# Mutating a minibinder against a Desulfobotulus ASCH domain protein

The target is an ASCH domain-containing protein from Desulfobotulus.

Target sequence: MNEDRTIILDRFLKSIDTLYNNIRFWLSPYGLSILQEEIEIAEEASGTYKANKFIIQDDKNETIASIIPVGAWVIAANGRVDLIGKLDKVIIVNLEKDGLLQSPSVKAGDYQDTATKQFYKGIKQAGWYWIEDKRRGKAHLLDKELFFELLSEVSDYEF

Starting binder sequence: MKKLNLKLVSSSAKKTPDSLIKSATLEDKKGNKFEAEIEFPKSFPDNVSFDIFIEDNELHVDLIEDGDEIGAAVVPEELLQKAYEKAKQ

Co-folded model of the target and the binder:
């Protein structure tokens, strides 16, 4: 049990490093400052651990947006970070291929039945996803184009 | 599609080492009742609350932490229909 929790935490932290490397590469043509700042996260399952938030600053060292790790132990996902700007916040989660499954069930007297349902539709590869609508199960793989659309949505910075 | 006309009369949650289970009892106006539940496959932070409601003949469970919806799940209509028909027998 402790080994499984350590493996889950390690995978989350490594997936964050991958996310940050991709975003740093995508931002490189724009001459923005990028800082990483260590924060402490506490989760019941993993205890207290350190992770970095990723801070995007303009040429005056004012924050445009930040990516903040939230946790490795979230519903329906393998981890969560939030992209936060002055105007809004969006939730970005790590998913494996096909995503995670939920198991709704019913019982009436001796009758019982169980179904299997994906939390998110059409998850064809592992990666980081923007969650558009959790009730409809709409999630989109985070690529360069989507990242800049979301960054513009949460901030007042023009690229 | 047939409207089920069910109400939520009670709910509870159970946390195990590796899962969270939200359960609900549903009842029609005649007192026919049955249970529905959803198992979430990993433990969540202690401060998760639930918003549970019936909409479009489905039982919806939203998980909320500090005002953020961190997950959403559903017991689909076909399961509710089957259990309801059994409960009326």
């Amino acid at each position: 049990m402790n080994e499984d929790r350590t493996i889950i935490l390690d995978r989350f932290l490594k997936s964050i490093d991958t996310l940050y490397n991709n975003i740093r590469f995508w931002l490189s043509p724009y001459g923005l400052s990028i800082l990483q700042e260590e924060i402490e996260i506490a989760e019941e399952a993993s205890g207290t651990y350190k992770a970095n938030k990723f801070i995007i600053q303009d040429d005056k060292n004012e924050t445009i947006a930040s990516i903040i790790p939230v946790g490795a132990w979230v519903i329906a996902a393998n981890g969560r970070v939030d992209l936060i700007g002055k105007l809004d916040k969006v939730i970005i989660v790590n998913l494996e291929k096909d995503g995670l499954l939920q198991s709704p069930s019913v019982k009436a007297g001796d009758y019982q039945d169980t179904a299997t349902k994906q939390f998110y539709k059409g998850i064809k590869q592992a990666g980081w996803y923007w969650i558009e609508d959790k009730r409809r199960g709409k999630a989109h793989l985070l690529d360069k184009e989507l990242f800049f659309e979301l960054l513009s949505e949460v901030s007042d910075y023009e690229f | 599609m047939k409207k089920l006309n069910l109400k939520l009369v009670s709910s509870s949650a159970k946390k195990t080492p590796d899962s969270l289970i939200k359960s609900a009892t549903l009842e029609d106006k005649k007192g026919n009742k049955f249970e529905a539940e959803i198992e979430f496959p990993k433990s969540f932070p202690d401060n998760v609350s639930f918003d549970i409601f019936i909409e479009d003949n489905e039982l919806h469970v939203d998980l909320i932490e500090d005002g953020d919806e961190i997950g959403a799940a559903v017991v689909p209509e076909e399961l509710l229909q089957k259990a309801y028909e059994k409960a009326k027998q």

All structures here are computed rather than measured, so read every effect on binding as a prediction.

## E35Q, K82M and K86Y

Binder E35, on strand 3, pairs its backbone with target K107. In the binder's helix, K82 and K86 lean on target Y111, and K82 forms a salt bridge with target D113. What would you expect from E35Q, K82M and K86Y together?

Expect weaker binding, so the starting binder remains the parent sequence. The backbone pairing and Y111 contacts survive, but methionine cannot keep the salt bridge. That loss may contribute, though the mutations are not tested separately.

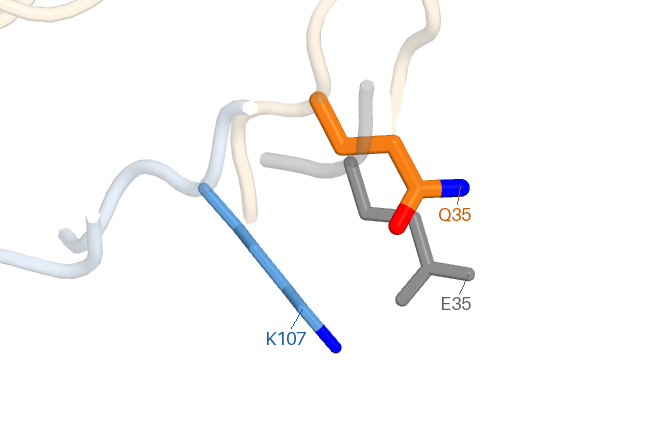
E35Q beside target K107, with the old side chain gray, the new one orange and target residues blue. Throughout, dashed lines are the polar contacts of just the one model drawn; the text goes by what most predictions agree on, which may be fewer bonds.

## L63M and E69Y

Binder L63, on strand 5, rests against target I75, while E69, on strand 6, touches target K134 and hydrogen-bonds to it through the backbone. Do L63M and E69Y damage binding?

They do; predicted binding suffers, and both are dropped. The old contacts persist and tyrosine adds a hydrogen bond to target R135, so the contacts do not explain the decline.

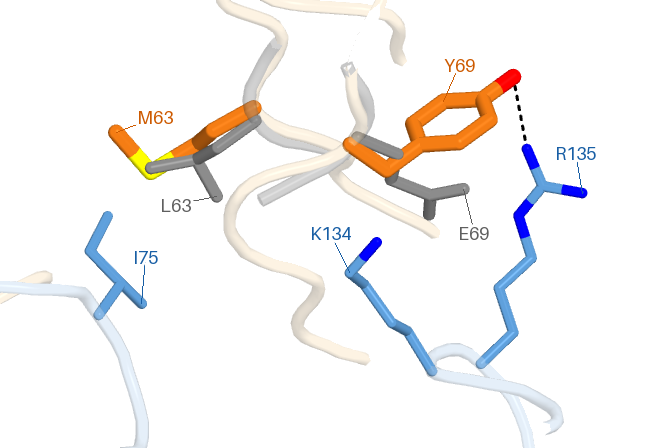
E69Y and L63M with target I75, K134 and R135.

## K42Q

Binder K42, in the loop after strand 3, lies against target W73. In which direction does K42Q push binding?

Sharply downward in the prediction, so the parent sequence stands. The mutant cannot be placed reliably on the target, which leaves no new contacts to interpret. Lysine's long, positively charged side chain may suit the tryptophan ring in this version of the loop.

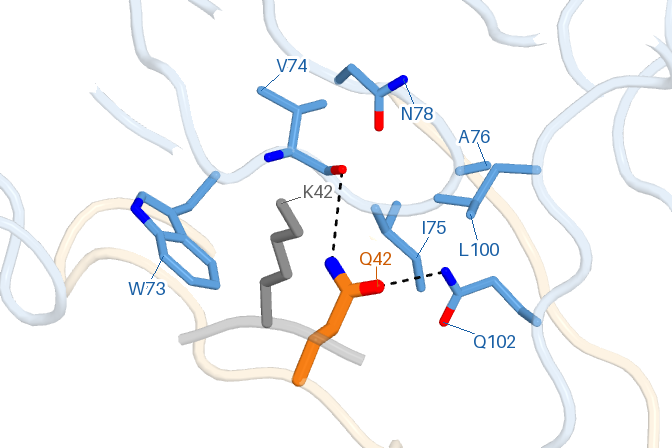
K42Q near target W73, V74, I75 and A76.

## E39N and P45V

Binder E39, on strand 3, only grazes target Q102 and S103, and loop residue P45 hardly reaches target W73. What would you expect if E39N and P45V were applied?

Expect stronger binding; this mutant becomes the parent sequence. N39 pairs its backbone with target S103, V45 settles against target V74 and I75, and binder F44 gains contact with target A45. Longer strand pairing and better hydrophobic cover are both plausible causes, and neither mutation can take sole credit.

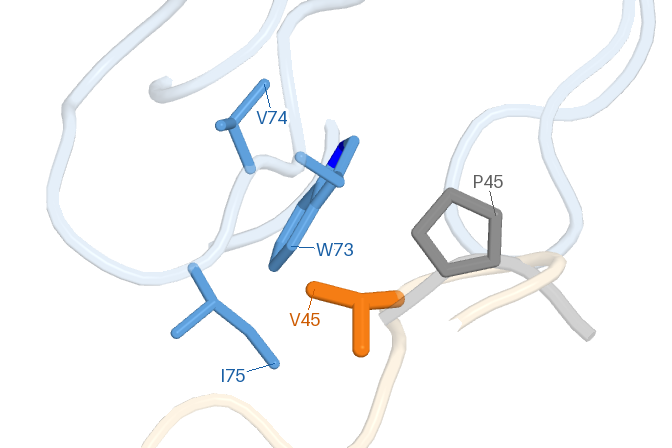
P45V with target W73, V74 and I75, the old binder overlaid on the new pose.

## E69Q and A73K

On binder strand 6, E69 contacts target K134, and A73 just brushes target Q102 and F119. Would E69Q with A73K harm binding?

It would; modeled binding falls steeply, and neither is kept. Q69 retains K134 and makes a backbone hydrogen bond to it, while K73 reaches Q102. However, binder E55 loses its salt bridge to target R135, and binder I38 and A72 leave target P104 and K134, respectively. Accommodating the lysine may shift the binder.

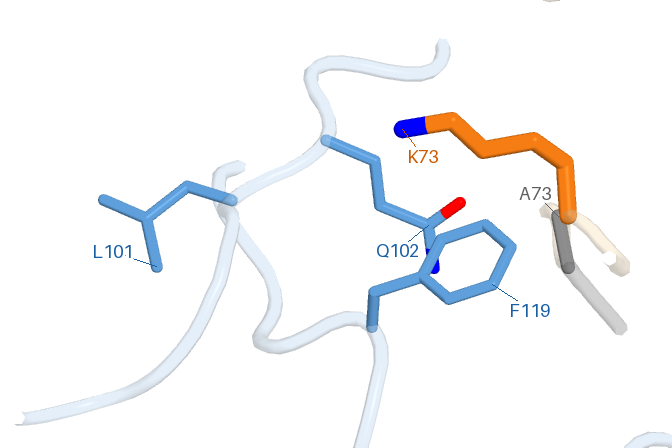
A73K beside target L101, Q102 and F119.

## S43E

Binder loop residue S43 has no lasting contact with the target. Which way does S43E move binding?

Far downward, by prediction, so serine stays. The glutamate only skims target R5 and W73. Elsewhere, the salt bridge to target R135 passes from binder E55 to E69, and contacts with target I91 and K117 are lost. A larger, charged residue may disturb the loop without finding a firm partner.

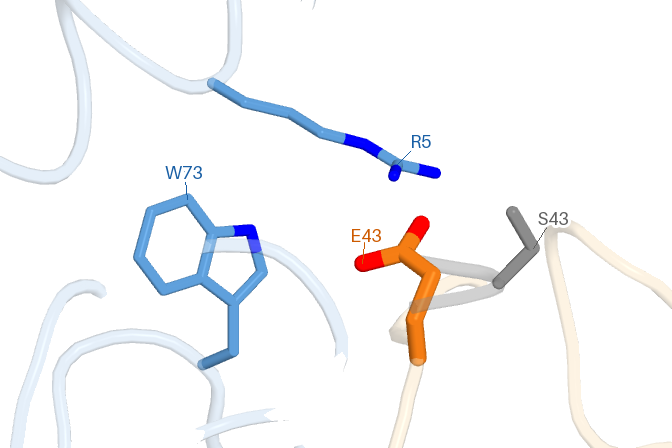
S43E near target R5 and W73.

## I64Y

Binder I64, on strand 5, makes no consistent contact with the target. What would you expect from I64Y?

Expect much stronger binding; I64Y joins the parent sequence. The tyrosine has no consistent target contact either, so the contacts do not explain this gain. An indirect effect, such as steadying the binder's sheet, is possible.

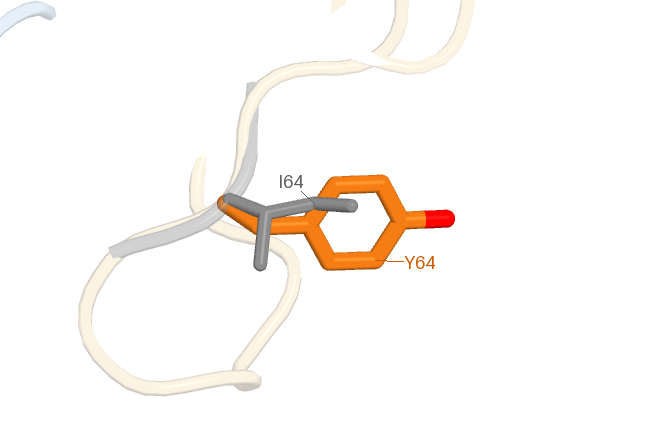
I64Y, with no target residue close enough to draw.

## E65Q and E69L

Binder E65, on strand 5, touches target V74 and hydrogen-bonds to the backbone of target I75. Binder E69 lies against target K134. Do E65Q and E69L damage binding?

They don't; predicted binding is about the same, and the parent sequence is retained. Q65 hydrogen-bonds to the backbones of target W73 and I75, and L69 keeps the K134 contact, while binder K15 loses its salt bridge to target E44. Gains and losses may cancel, and a charge at binder position 69 appears dispensable here.

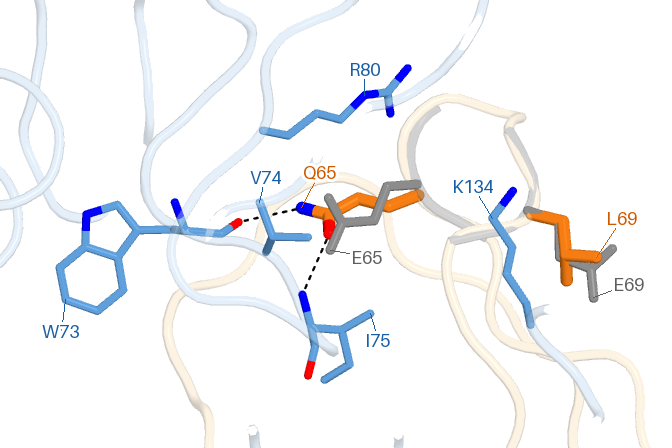
E65Q and E69L with target W73, V74, I75 and K134.

## L63S and A72Q

Binder L63 now nestles against target I75 and F119, and A72, on strand 6, meets target K134 and R135. In which direction do L63S and A72Q push binding?

Strongly downward in the model, and both are discarded. Q72 keeps its contacts and adds a hydrogen bond to the R135 backbone, but S63 retains only I75, which binder L20 no longer touches. A small polar residue probably covers this hydrophobic patch poorly, although extra bulk at position 72 could also hurt.

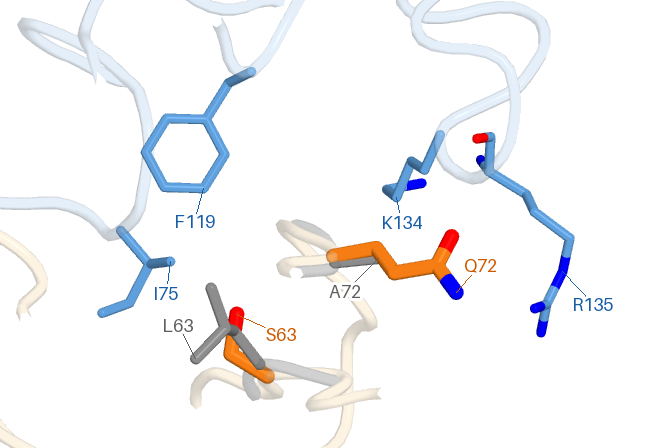
A72Q and L63S with target I75, F119, K134 and R135.

## S43E in the I64Y background

Binder S43 still lacks a regular target partner in the parent sequence carrying Y64. What would you expect from S43E now?

Expect much weaker binding again; serine is kept. The glutamate scarcely reaches target W73, binder N39 loses its pairing with target S103, and binder L20 and F40 lose target I75 and Q102, respectively. The same result in both backgrounds suggests that this loop position tolerates glutamate badly.

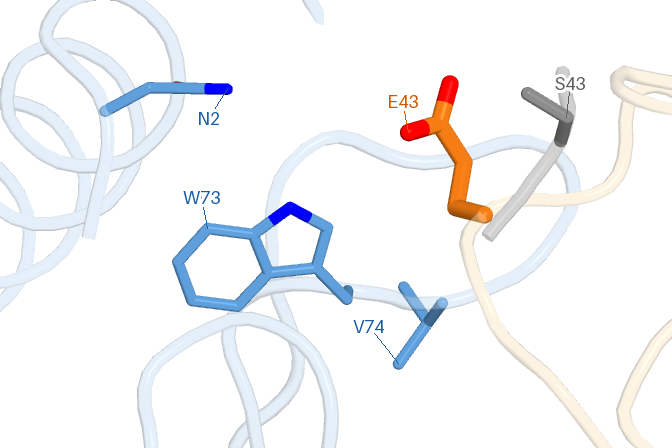
S43E near target N2, W73 and V74.

## K42Q, S43E and F44G

Binder K42 now hydrogen-bonds to the backbones of target V74 and A77 and touches V74 and I75. Binder S43 has no stable partner, while F44 lies against target R5, A45 and W73. Does combining K42Q, S43E and F44G impair binding?

It does; predicted binding suffers badly, and the parent sequence stands. Q42 keeps only I75, the new glutamate contacts W73, and glycine gives up nearly all the phenylalanine's packing. Lost anchoring and added flexibility are likely costs, but S43E is already very harmful alone.

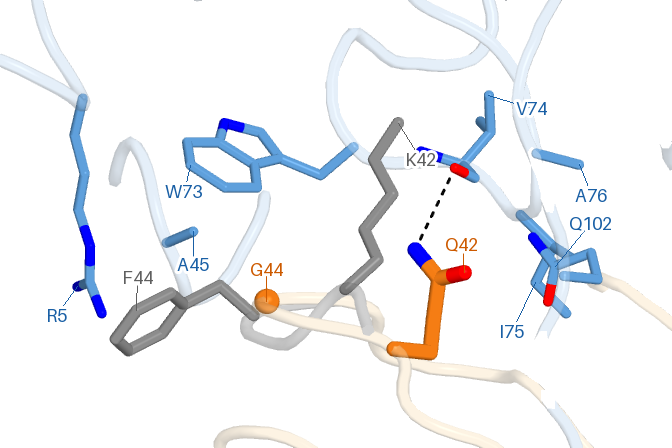
K42Q and F44G with target R5, A45, W73, V74 and I75.

## E37K, I38L and G71R

On binder strand 3, E37 pairs its backbone with target S105 and I38 rests on target P104. Binder G71, on strand 6, lightly touches target A76, Y120 and K134. Where do E37K, I38L and G71R take binding?

Far downward, the model predicts, so none is kept. K37 and L38 preserve the old contacts, and R71 presses against target A76, F119 and Y120 while hydrogen-bonding to the target backbone. Yet binder N39 loses its pairing with target S103, and binder L20 and F40 each lose a contact. The bulky arginine may make room at their expense.

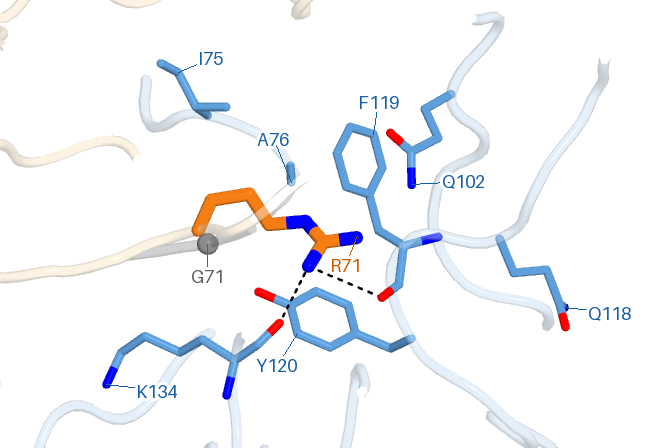
G71R among target A76, F119, Y120 and K134.

## E35L and F40W

Binder E35 pairs with the backbone of target K107, and F40, also on strand 3, fits against target I75, Q102 and F119. What would you expect from E35L with F40W?

Expect much weaker binding; the parent sequence is unchanged. Both positions keep their partners, with added packing against K107 and a hydrogen bond to Q102. However, binder K42 loses its hydrogen bond to target V74, and binder F44 and F53 part from target W73 and R135, respectively. Tryptophan may be too large here, though E35L could share the blame.

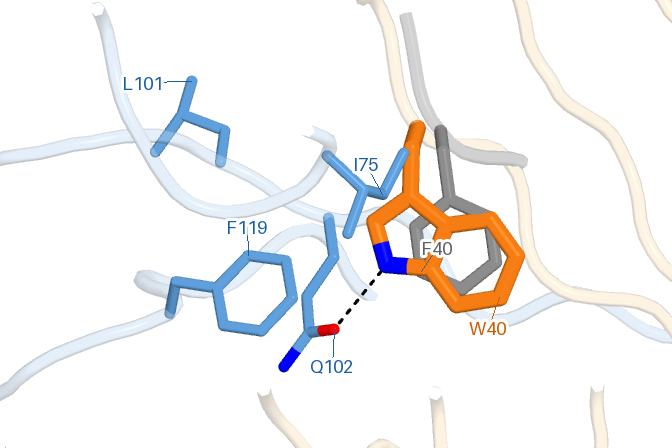
F40W with target I75, L101, Q102 and F119.

## K42Q and D46S

Binder K42 hydrogen-bonds to the target backbone at V74 and A77. In the same loop, D46 touches target E43 and E44 despite their like charges, and hydrogen-bonds to the E44 backbone. Do K42Q and D46S damage binding?

They do; computed binding weakens, and the mutant is set aside. Q42 touches only target I75, and S46 holds no lasting contact. Relief from charge repulsion apparently fails to repay the lost hydrogen bonds and packing.

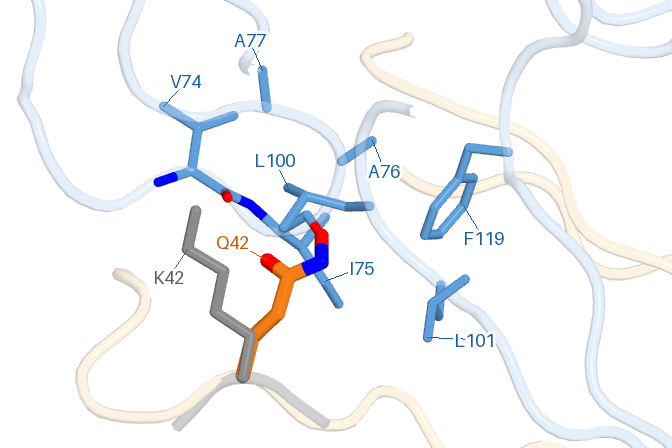
K42Q near target V74, I75, A76 and A77.

## E37S, K42Q and E65Q

All of these binder positions hydrogen-bond to the target backbone: E37 at S105, K42 at V74 and A77, and E65 at I75. In which direction do E37S, K42Q and E65Q push binding?

Upward, by prediction, and this mutant becomes the parent sequence. S37 keeps its pairing and adds a hydrogen bond to S105. Q42 bonds to the backbones of target V74, A76 and A77 and touches target I75 and L100, while Q65 bonds to the backbones of target W73 and I75.

Glutamine's amide can both donate and accept hydrogen bonds, which suits exposed backbone. Since Q42 shows no such network in earlier mutants, and E65Q with E69L is neutral, the benefit may depend on the combination or owe much to E37S.

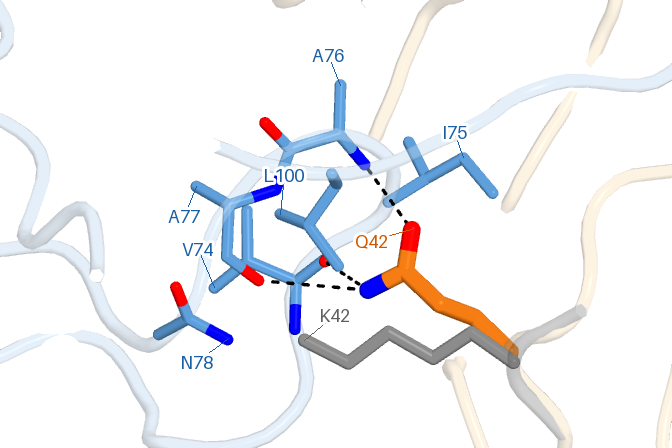
K42Q with target V74, I75, A76, A77 and L100.

## P17E, A72V and A73Q

Binder loop residue P17 has no regular target contact. Binder A72 sits against target K134 and R135, and A73 grazes target Q102. What would you expect from P17E, A72V and A73Q?

Expect much weaker binding; none is adopted. E17 finds no partner, V72 keeps its neighbors, and Q73 hydrogen-bonds to Q102 and reaches target F119. Despite some gains elsewhere, binder F53 and E55 lose target R135, and binder I70 loses target V74. Larger side chains may crowd strand 6, consistent with the mutants carrying A72Q and A73K, although removing proline could also matter.

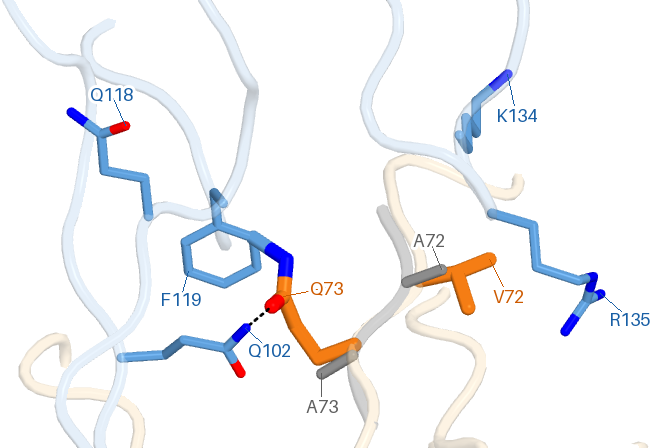
A72V and A73Q with target Q102, F119, K134 and R135.

## E37S, E39N, K42Q, P45V, I64Y and E65Q together

The best design carries these mutations. It is predicted to bind far better than the starting binder, and its interface is modeled with confidence.

Final binder sequence: MKKLNLKLVSSSAKKTPDSLIKSATLEDKKGNKFEASINFPQSFVDNVSFDIFIEDNELHVDLYQDGDEIGAAVVPEELLQKAYEKAKQ

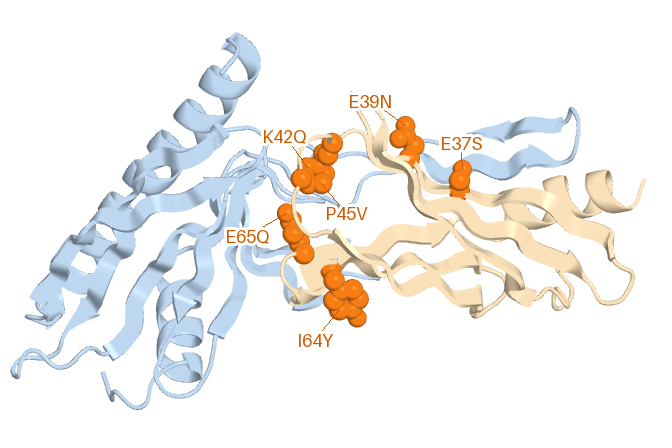
The final complex, with the target pale blue, the binder pale orange and side chains that differ from the start as orange spheres.

## What this target wants from a binder

The predictions favor a binder strand whose positions 35, 37 and 39 pair with the backbones of target K107, S105 and S103. They also favor hydrophobic cover: binder F40, V45, V48 and L63 around target I75, F44 against target W73, and I38, V75, P76 and L79 around target P104.

Among polar contacts, the favored design has glutamines at binder positions 42 and 65 bonding to the target backbone between W73 and A77, accompanied by serine at 37. Acidic binder residues meet the target's basic ones, with E55 and D62 at R135 and D68 at R80 and K89. Tyrosine is favored at binder position 64 even without a direct contact.

The predictions argue against glutamate at binder position 43. Less certainly, because the mutations come in groups, they disfavor enlarging binder positions 40 and 71–73 or trimming F44, D46 and L63. A new local contact often comes with losses elsewhere, so each mutation is best judged across the whole interface.